A tyrosine on one of the target's helices was the landmark of this site, offering both an aromatic ring for packing and a hydroxyl for hydrogen bonding. The target was a bacterial DUF721 domain-containing protein, and the binder a two-helix minibinder of 65 residues.

Target sequence: MSSDKNINPLNQLVEQFAASRGLTELYILGEIQYYWEDLLGKAFAKQVQAIRLKDKKLYLTTQSASHRMELEIRKNEIKDLINAKIGKGIVVSEVVIR

Starting binder: SDDEEEIEELYIELIRIFADALRALDEAADNGASSEELRELAEAKFAEFEEVFERFREKVKESEQ

Folding the sequences together gives this model.
Amino acid sequence: MSSDKNINPLNQLVEQFAASRGLTELYILGEIQYYWEDLLGKAFAKQVQAIRLKDKKLYLTTQSASHRMELEIRKNEIKDLINAKIGKGIVVSEVVIR
Amino acid sequence: SDDEEEIEELYIELIRIFADALRALDEAADNGASSEELRELAEAKFAEFEEVFERFREKVKESEQ
């Protein structure tokens, strides 16, 4: 039934499009955004925005003080969840909260 | 500045377009879309991306003046 996960070659099309424009980090941010609700739950994900990835530092922002505190507590967990979900080694080495 | 805020918003929109493309392709594939239909969908998302990216680059160029 679910033994064949969709290996969608068209994800590679989006990745290749981004890479051809020098935008591979932006594509990775898109992947993170795509999985965001799965990683963090719908309510929390809605309040937190990934805004930049540079040199493996992922920058997150939120307008909520309570969610900012939760982000600070969960930084390493979030990093590990992203790296596991993306499955391409260490994509994020540090989470920075703005 | 207002320019920096607009640049950030355009950048976030570009992130969303890639995320939306991935989601749309997954959903269409799950619904049995053909390879040709999936390619056409991707190309529509790429066109959307290019429009926003041009605005992003123009706003960045304006902010450097």

The binder's first helix ran past that tyrosine, Tyr34, and across a largely nonpolar surface including target Val14, Leu26 and Tyr27. Its second helix covered target Phe17 and Leu23. All structures and binding changes described here were computed, not measured. Each trial edited the template, meaning the best binder so far.

## Trial 1: I12F+F18M+D26S+E50Y

Binder Ile12 touched target Gln49, and Phe18 nestled among target Val14, Phe17, Ala18, Leu26 and Tyr27. Binder Asp26 hydrogen-bonded to Tyr34, while Glu50 lay on Phe17 and paired with Arg21. Predicted affinity fell sharply, and no reliable complex emerged. Losing a central ring and a salt bridge together may have been too costly.

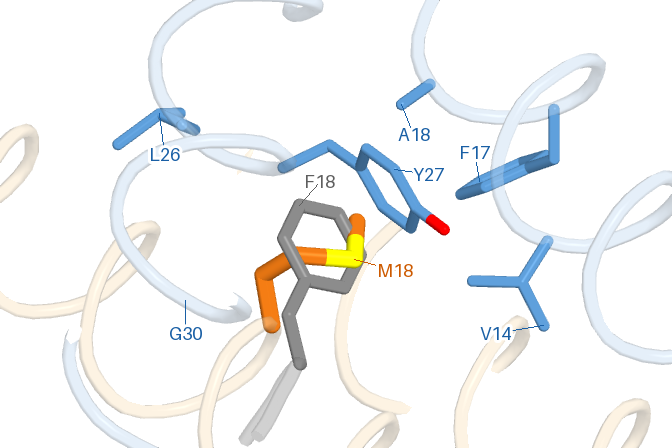
F18M near target Val14, Phe17 and Leu26, with the old side chain gray, the new one orange and target residues blue. Each close-up shows one of several predicted models, with close polar atoms joined by dashes; the text follows the consensus of the predictions, so the two can differ.

## Trial 2: Y11F+D26E

Binder Tyr11 rested on target Leu26 and Leu29, and Asp26 bonded to target Tyr34. The edits were predicted to be severely damaging, with the binder's placement uncertain. Removing a hydroxyl and lengthening an acid are modest changes, and no contacts were available to explain the loss.

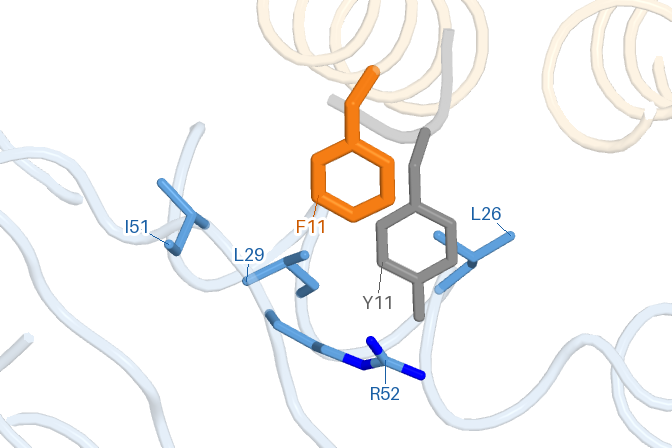
Y11F with target Leu26, Leu29, Ile51 and Arg52.

## Trial 3: I12F+L22A

Binder Ile12 met target Gln49, while Leu22 reached target Asn11, Val14, Tyr27, Glu31 and Tyr34. This pair was predicted to weaken binding greatly and gave no dependable structure. Alanine probably left leucine's space unfilled, a loss this template may have been unable to absorb.

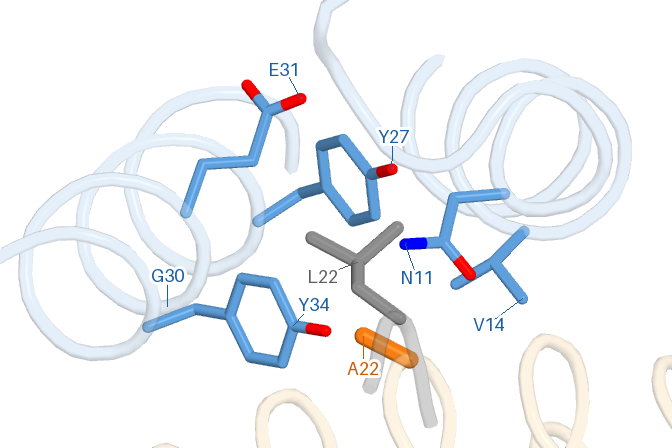
L22A among target Val14, Tyr27, Glu31 and Tyr34.

## Trial 4: F18E+L22K

Binder Phe18 and Leu22 sat one turn apart, sharing target Val14 and Tyr27. Their replacement was predicted to impair binding severely, leaving the docking unresolved. Burying charged groups strips them of water, a likely penalty on this oily surface.

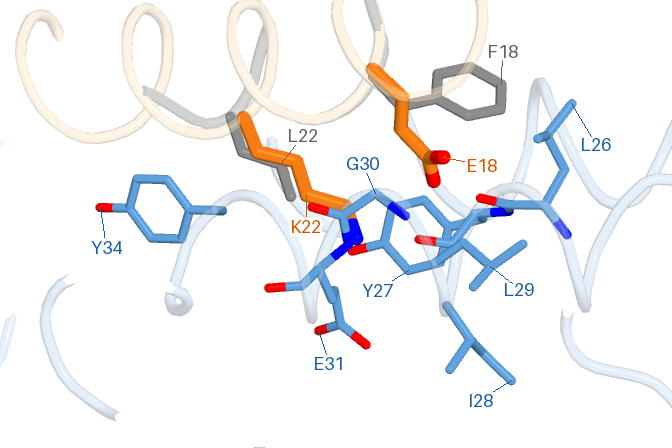
F18E+L22K laid onto the earlier pose, near target Leu26, Tyr27, Glu31 and Tyr34.

## Trial 5: A19L+D26L

Binder Ala19 lay against target Gly30, Gln33 and Tyr34, and Asp26 bonded to that tyrosine. A large drop in affinity was predicted. The binder shifted: its Leu19 now met target Leu26, which lost binder Tyr11 and Leu14, while the binder's own Leu26 leaned on Tyr34. A glycine lets a neighboring helix approach closely, so leucine opposite Gly30 probably did not fit.

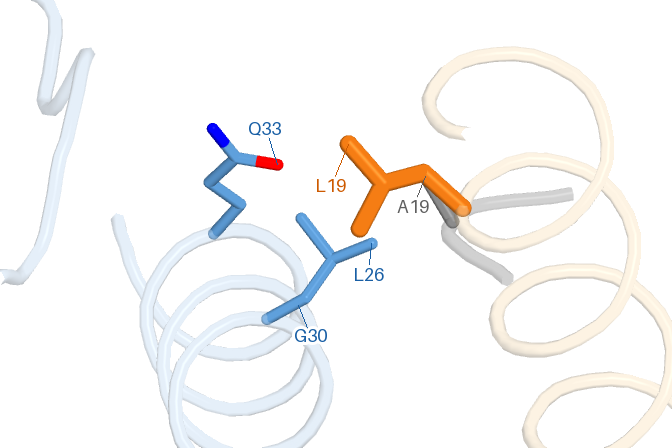
A19L with target Leu26, Gly30 and Gln33, the old binder laid onto the new pose.

## Trial 6: R16A+F53L

Binder Arg16 had no lasting partner, and Phe53, on the second helix, touched target Leu23. The combination was predicted to diminish binding. Binder Leu53 still reached Leu23 and Ala16 grazed target Gln33, so the contacts offered no clear explanation.

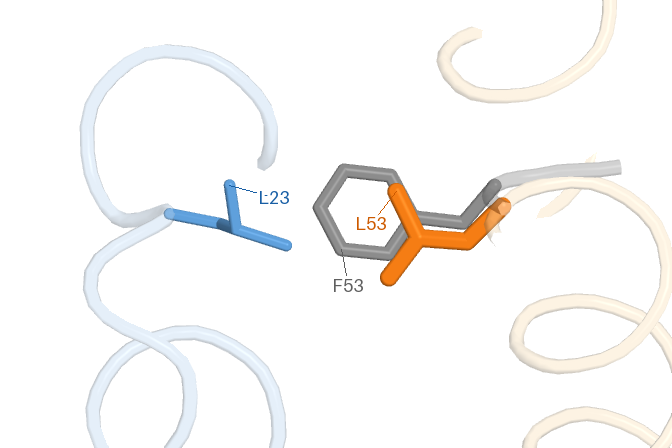
F53L beside target Leu23.

## Trial 7: D26H+E50D

Binder Asp26 had only its bond to target Tyr34, while Glu50 engaged target Phe17 and Arg21. These edits were predicted to strengthen binding, and both entered the template. Binder His26 packed against target Asn8, Leu10 and Tyr34 and hydrogen-bonded to Asn11. The shorter Asp50 kept both partners, salt bridge included. Histidine's ability to pack and bond at once was the likelier source of the gain, though neither edit was tested alone.

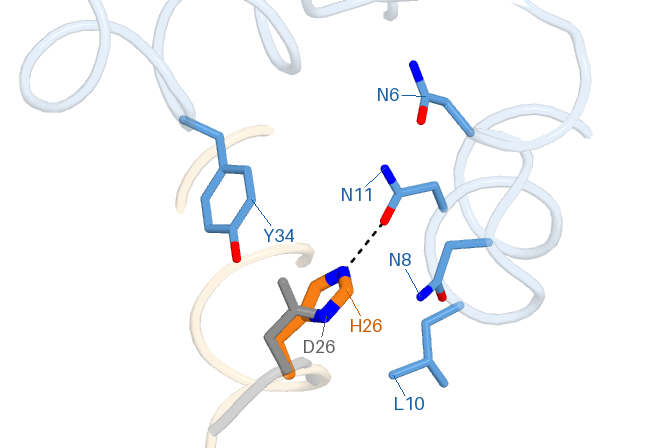
D26H with target Asn8, Leu10, Asn11 and Tyr34.

## Trial 8: A19V+F49D

Binder Ala19 faced target Gly30, Gln33 and Tyr34, and Phe49 covered target Phe17, Leu23 and Leu26. Predicted affinity fell. Binder Val19 kept only Gly30, and Asp49 found no stable partner. Branching may have crowded the first site, while an acid was a poor match for the nonpolar second.

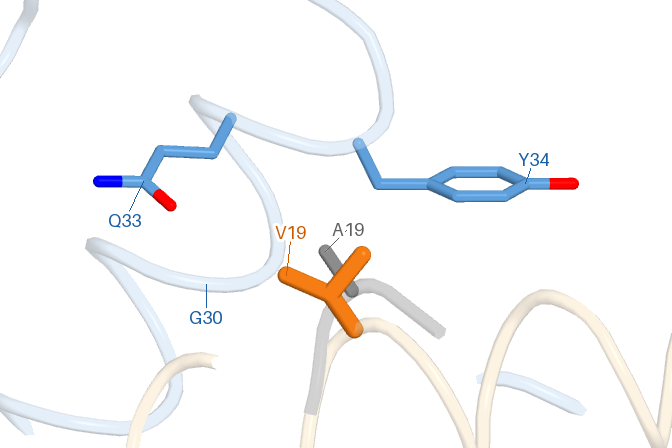
A19V facing target Gly30, Gln33 and Tyr34.

## Trial 9: I15T+A19L+L38V+F46I

Binder Ile15 touched target Leu26, Leu29, Gln33 and Ile51, and Ala19 sat over Gly30. On the second helix, Leu38 brushed target Leu10, and Phe46 covered target Leu13, Val14 and Phe17. The set was predicted to be highly damaging. Binder Val38 packed on Leu10, but Thr15 kept only Leu26 and Ile46 only Phe17. The binder slid much as in trial 5, again bringing Leu19 onto target Leu26, which cast suspicion on the shared A19L.

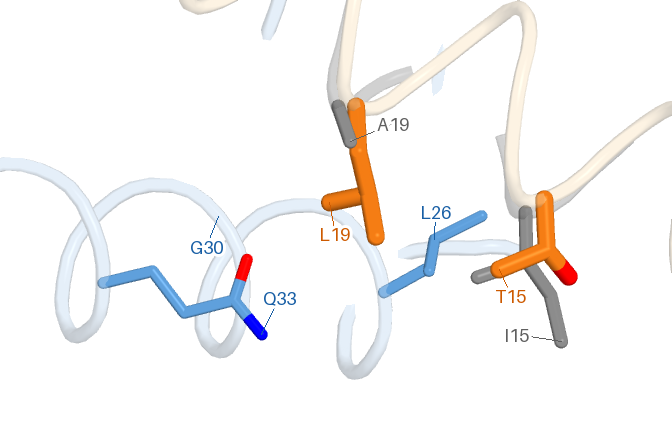
I15T+A19L near target Leu26, Gly30 and Gln33, the old binder laid onto the new pose.

## Trial 10: I12F+L14M+L22I+S63L

Binder Ile12 skimmed target Gln49 and Ile51, Leu14 touched target Leu26, Leu22 occupied its niche beside Tyr34, and Ser63 had no partner. The edits were predicted to be tolerated, without a gain, so the template stayed. Binder Phe12 settled on Ile51, Met14 kept Leu26, Ile22 lost only Asn11, and Leu63 stayed unengaged. Exchanging one nonpolar side chain for another apparently preserved enough packing.

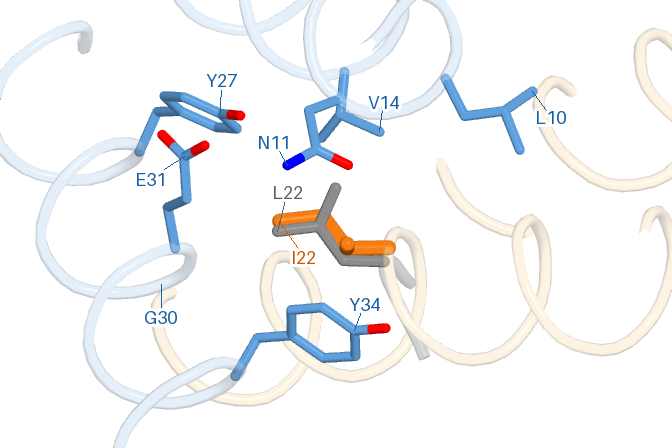
L22I among target Val14, Tyr27, Glu31 and Tyr34.

## Trial 11: I12F+S35Q

Binder Ile12 lay just within reach of target Gln49 and Ile51, and Ser35 made no lasting contact. Predicted affinity hardly moved, and neither edit was kept. Binder Phe12 packed on Ile51, and Tyr11 bonded to that residue's backbone, but contacts with target Leu29 and Gln33 disappeared. Gln35 touched nothing steadily. Gains and losses seemed to cancel, suggesting that I12F alone did not explain trials 1 and 3.

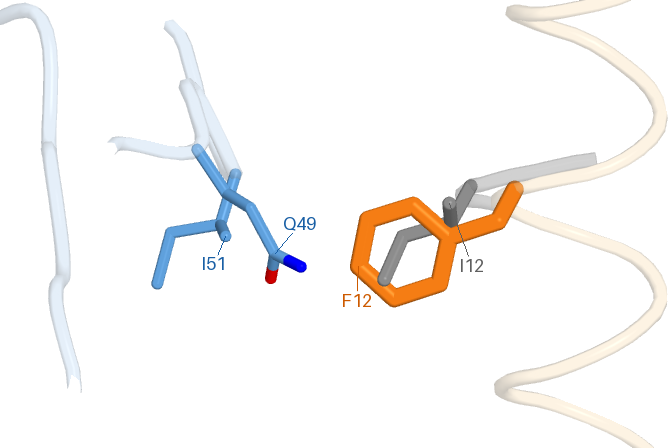
I12F beside target Gln49 and Ile51.

## Trial 12: L22A+H26Q

Binder Leu22 and His26 both touched target Asn11 and Tyr34, with leucine also reaching Val14, Tyr27 and Glu31, and histidine Asn8 and Leu10. The change was predicted to diminish binding drastically, and no trustworthy arrangement was found. Removing bulk and a ring from adjacent turns may have undermined this end of the interface.

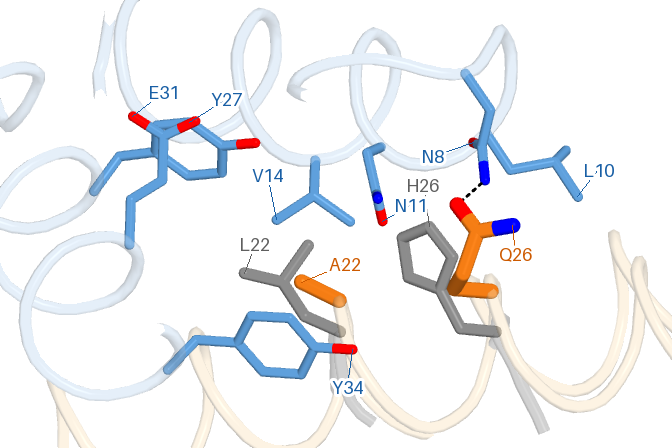
L22A+H26Q with target Leu10, Asn11, Val14 and Tyr34.

## Trial 13: Y11R+I12F+L22A+F49I

Binder Tyr11 lay on target Leu26 and Leu29, and Ile12 near Gln49 and Ile51. Binder Leu22 spanned the niche from Val14 to Tyr34, and Phe49 met target Phe17, Leu23 and Leu26. Binding was predicted to be essentially unchanged, and the template stood.

Binder Ala22 kept only Tyr34, and Ile49 only Phe17. However, Arg11 touched target Leu26 and bonded to the backbone of Ile51, Phe12 packed on Ile51, and binder Glu8 paired with target Arg52. These gains may have offset the lost packing. Leucine at 22 was evidently dispensable in some settings.

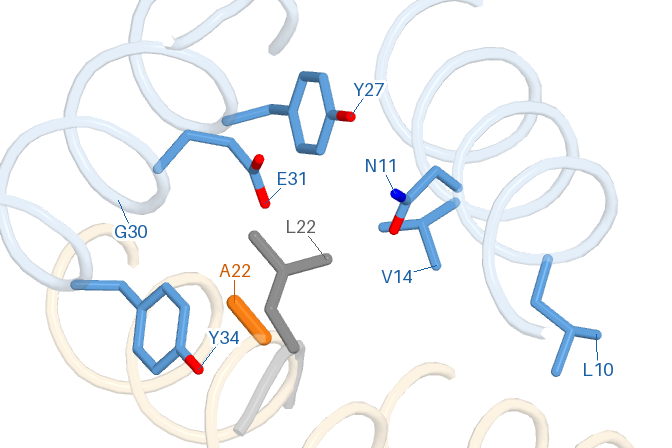
L22A with target Asn11, Val14, Tyr27 and Tyr34.

## Trial 14: Y11R+L14M+F49I+F53H

Binder Tyr11, Leu14 and Phe49 all touched target Leu26, with Tyr11 also on Leu29 and Phe49 on Phe17 and Leu23. Binder Phe53 met Leu23 too. The combination was predicted to be advantageous, and all four edits joined the template.

Binder Arg11 packed on target Leu26 and Arg52 and bonded to the backbone of Ile51. Two arginines close together would tend to repel, but binder Glu8 formed a salt bridge with Arg52 that may have eased this. Binder Ile49 kept only Phe17, while Met14 and Phe18 extended to Leu23 and His53 stayed on it. Trial 13 shared Y11R and F49I, so retaining Leu22 may have let their benefit show, although no edit was isolated.

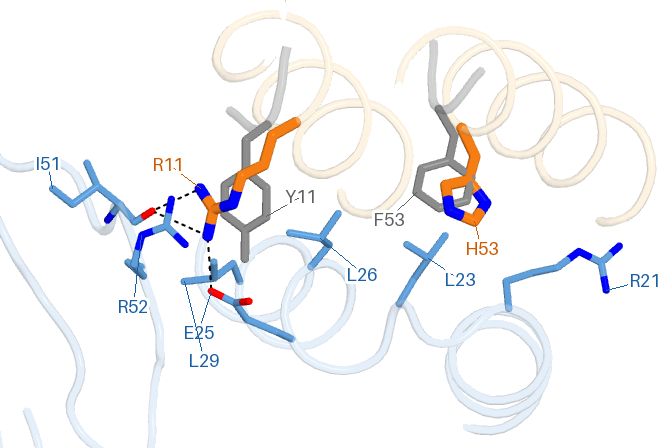
Y11R+F53H with target Leu23, Leu26, Ile51 and Arg52.

## Trial 15: R11Q+F18W+L22K+D50V

Binder Arg11 bonded to target Ile51, Phe18 and Leu22 filled the center around Val14 and Tyr27, and Asp50 engaged Phe17 and Arg21. Predicted affinity dropped steeply. Binder Gln11 lost the backbone bond, Trp18 lost Phe17 and Leu23, and Val50 could form no salt bridge. Lys22 paired with target Glu31 and bonded to Asn11 but left Val14 and Tyr27. Its new polar contacts apparently could not repay the combined losses.

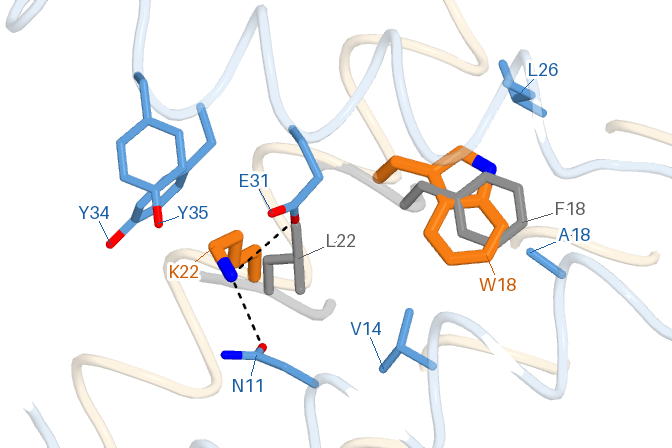
F18W+L22K with target Val14, Leu26, Glu31 and Tyr34.

## Trial 16: H26D+I49F

Binder His26 contacted target Asn8, Leu10, Asn11 and Tyr34, and Ile49 touched Phe17. Restoring the starting residues was predicted to weaken binding. Binder Asp26 kept just a bond to Tyr34. Phe49 regained target Leu23 and Leu26, but Met14 lost Leu23, and Arg11 lost Leu26 and its backbone bond. This supported a role for histidine, though the larger ring at 49 may also have disturbed nearby packing.

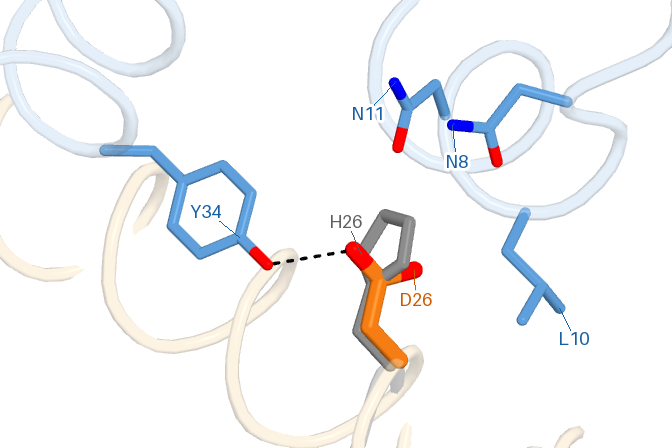
H26D with target Asn8, Leu10, Asn11 and Tyr34.

## Trial 17: A19F+D50Q

Binder Ala19 sat against target Gly30 and Gln33, while Asp50 lay on Phe17 and paired with Arg21. The edits were predicted to impair binding heavily, and the model could not place the binder with confidence. A ring probably overfilled the gap at Gly30, and neutral glutamine gave up the charge pairing.

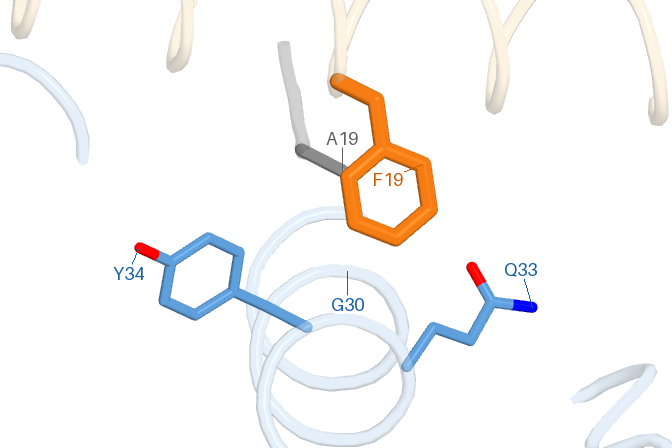
A19F opposite target Gly30, Gln33 and Tyr34.

## Trial 18: E8S+L22V+L25D+D50N

Binder Glu8 and Asp50 paired with target Arg52 and Arg21, respectively. Binder Leu22 held its niche by Val14 and Tyr34, and Leu25 touched target Leu10. This set was predicted to be damaging. Both salt bridges vanished, and Val22 lost Asn11 and Val14. Binder Asp25 kept Leu10 and bonded to the backbone of target Asn11, apparently too little compensation.

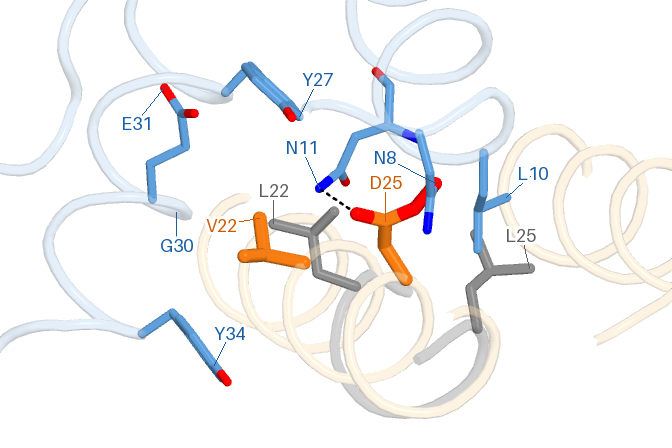
L22V+L25D near target Leu10, Asn11, Tyr27 and Tyr34.

## Trial 19: A19G+L22M+R23F+L25D

Binder Ala19 touched target Gly30 and Gln33, Leu22 lay between Val14 and Tyr34, Arg23 rested on Tyr34, and Leu25 on Leu10. A fall in affinity was predicted. Binder Gly19 made only glancing contacts, Met22 traded Val14 and Tyr27 for Tyr35, and Phe23 stayed on Tyr34. Asp25 bonded to the backbone of target Leu10, but His26 lost Asn8 and Leu10. Looser packing and glycine's poor helix-forming tendency may both have contributed.

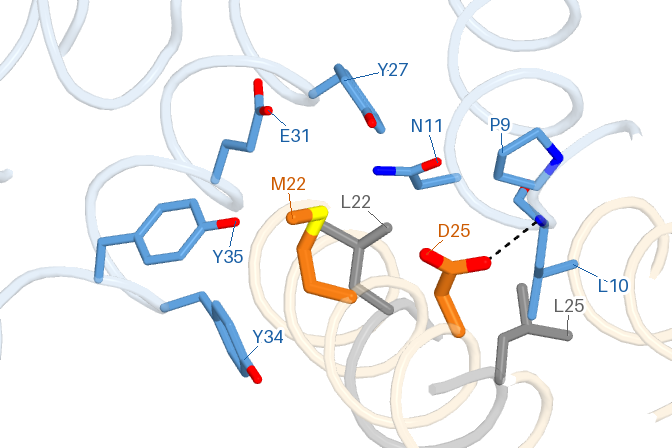
L22M+L25D with target Pro9, Leu10, Tyr34 and Tyr35.

## What the target wanted

The best design came from trial 14 and carried Y11R+L14M+D26H+F49I+E50D+F53H. It was predicted to bind far more strongly than the starting binder, with a confidently modelled interface.

Final binder: SDDEEEIEELRIEMIRIFADALRALHEAADNGASSEELRELAEAKFAEIDEVHERFREKVKESEQ

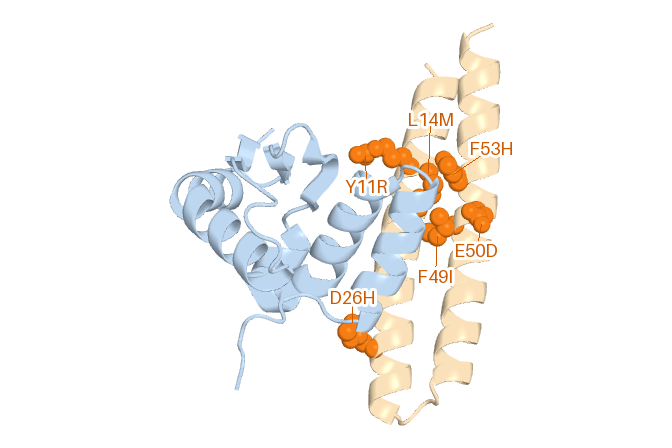
The final complex, with the target pale blue, the binder pale orange and side chains that differ from the start as orange spheres.

The predictions favored a nonpolar center: binder Phe18 among target Val14, Phe17, Leu26 and Tyr27, and leucine at 22 reaching from Val14 to Tyr34, with isoleucine a tolerated alternative. Binder Met14, Ile15, Leu25, Phe46 and Ile49 extended this packing, and His53 helped cover target Leu23. Opposite target Gly30, position 19 fared best as alanine.

At the edges, the predictions favored side chains combining packing with polar contacts: binder His26 between target Asn11 and Tyr34, and Arg11 reaching the backbone of Ile51. They also favored acids at binder positions 8 and 50, facing target Arg52 and Arg21.

The changes to avoid were those that accompanied predicted losses: replacing Phe18, enlarging Ala19 or reducing it to glycine, placing charges at 22, 25 or 49, and neutralizing position 50. Because every trial combined edits, these preferences remained inferences from recurring patterns.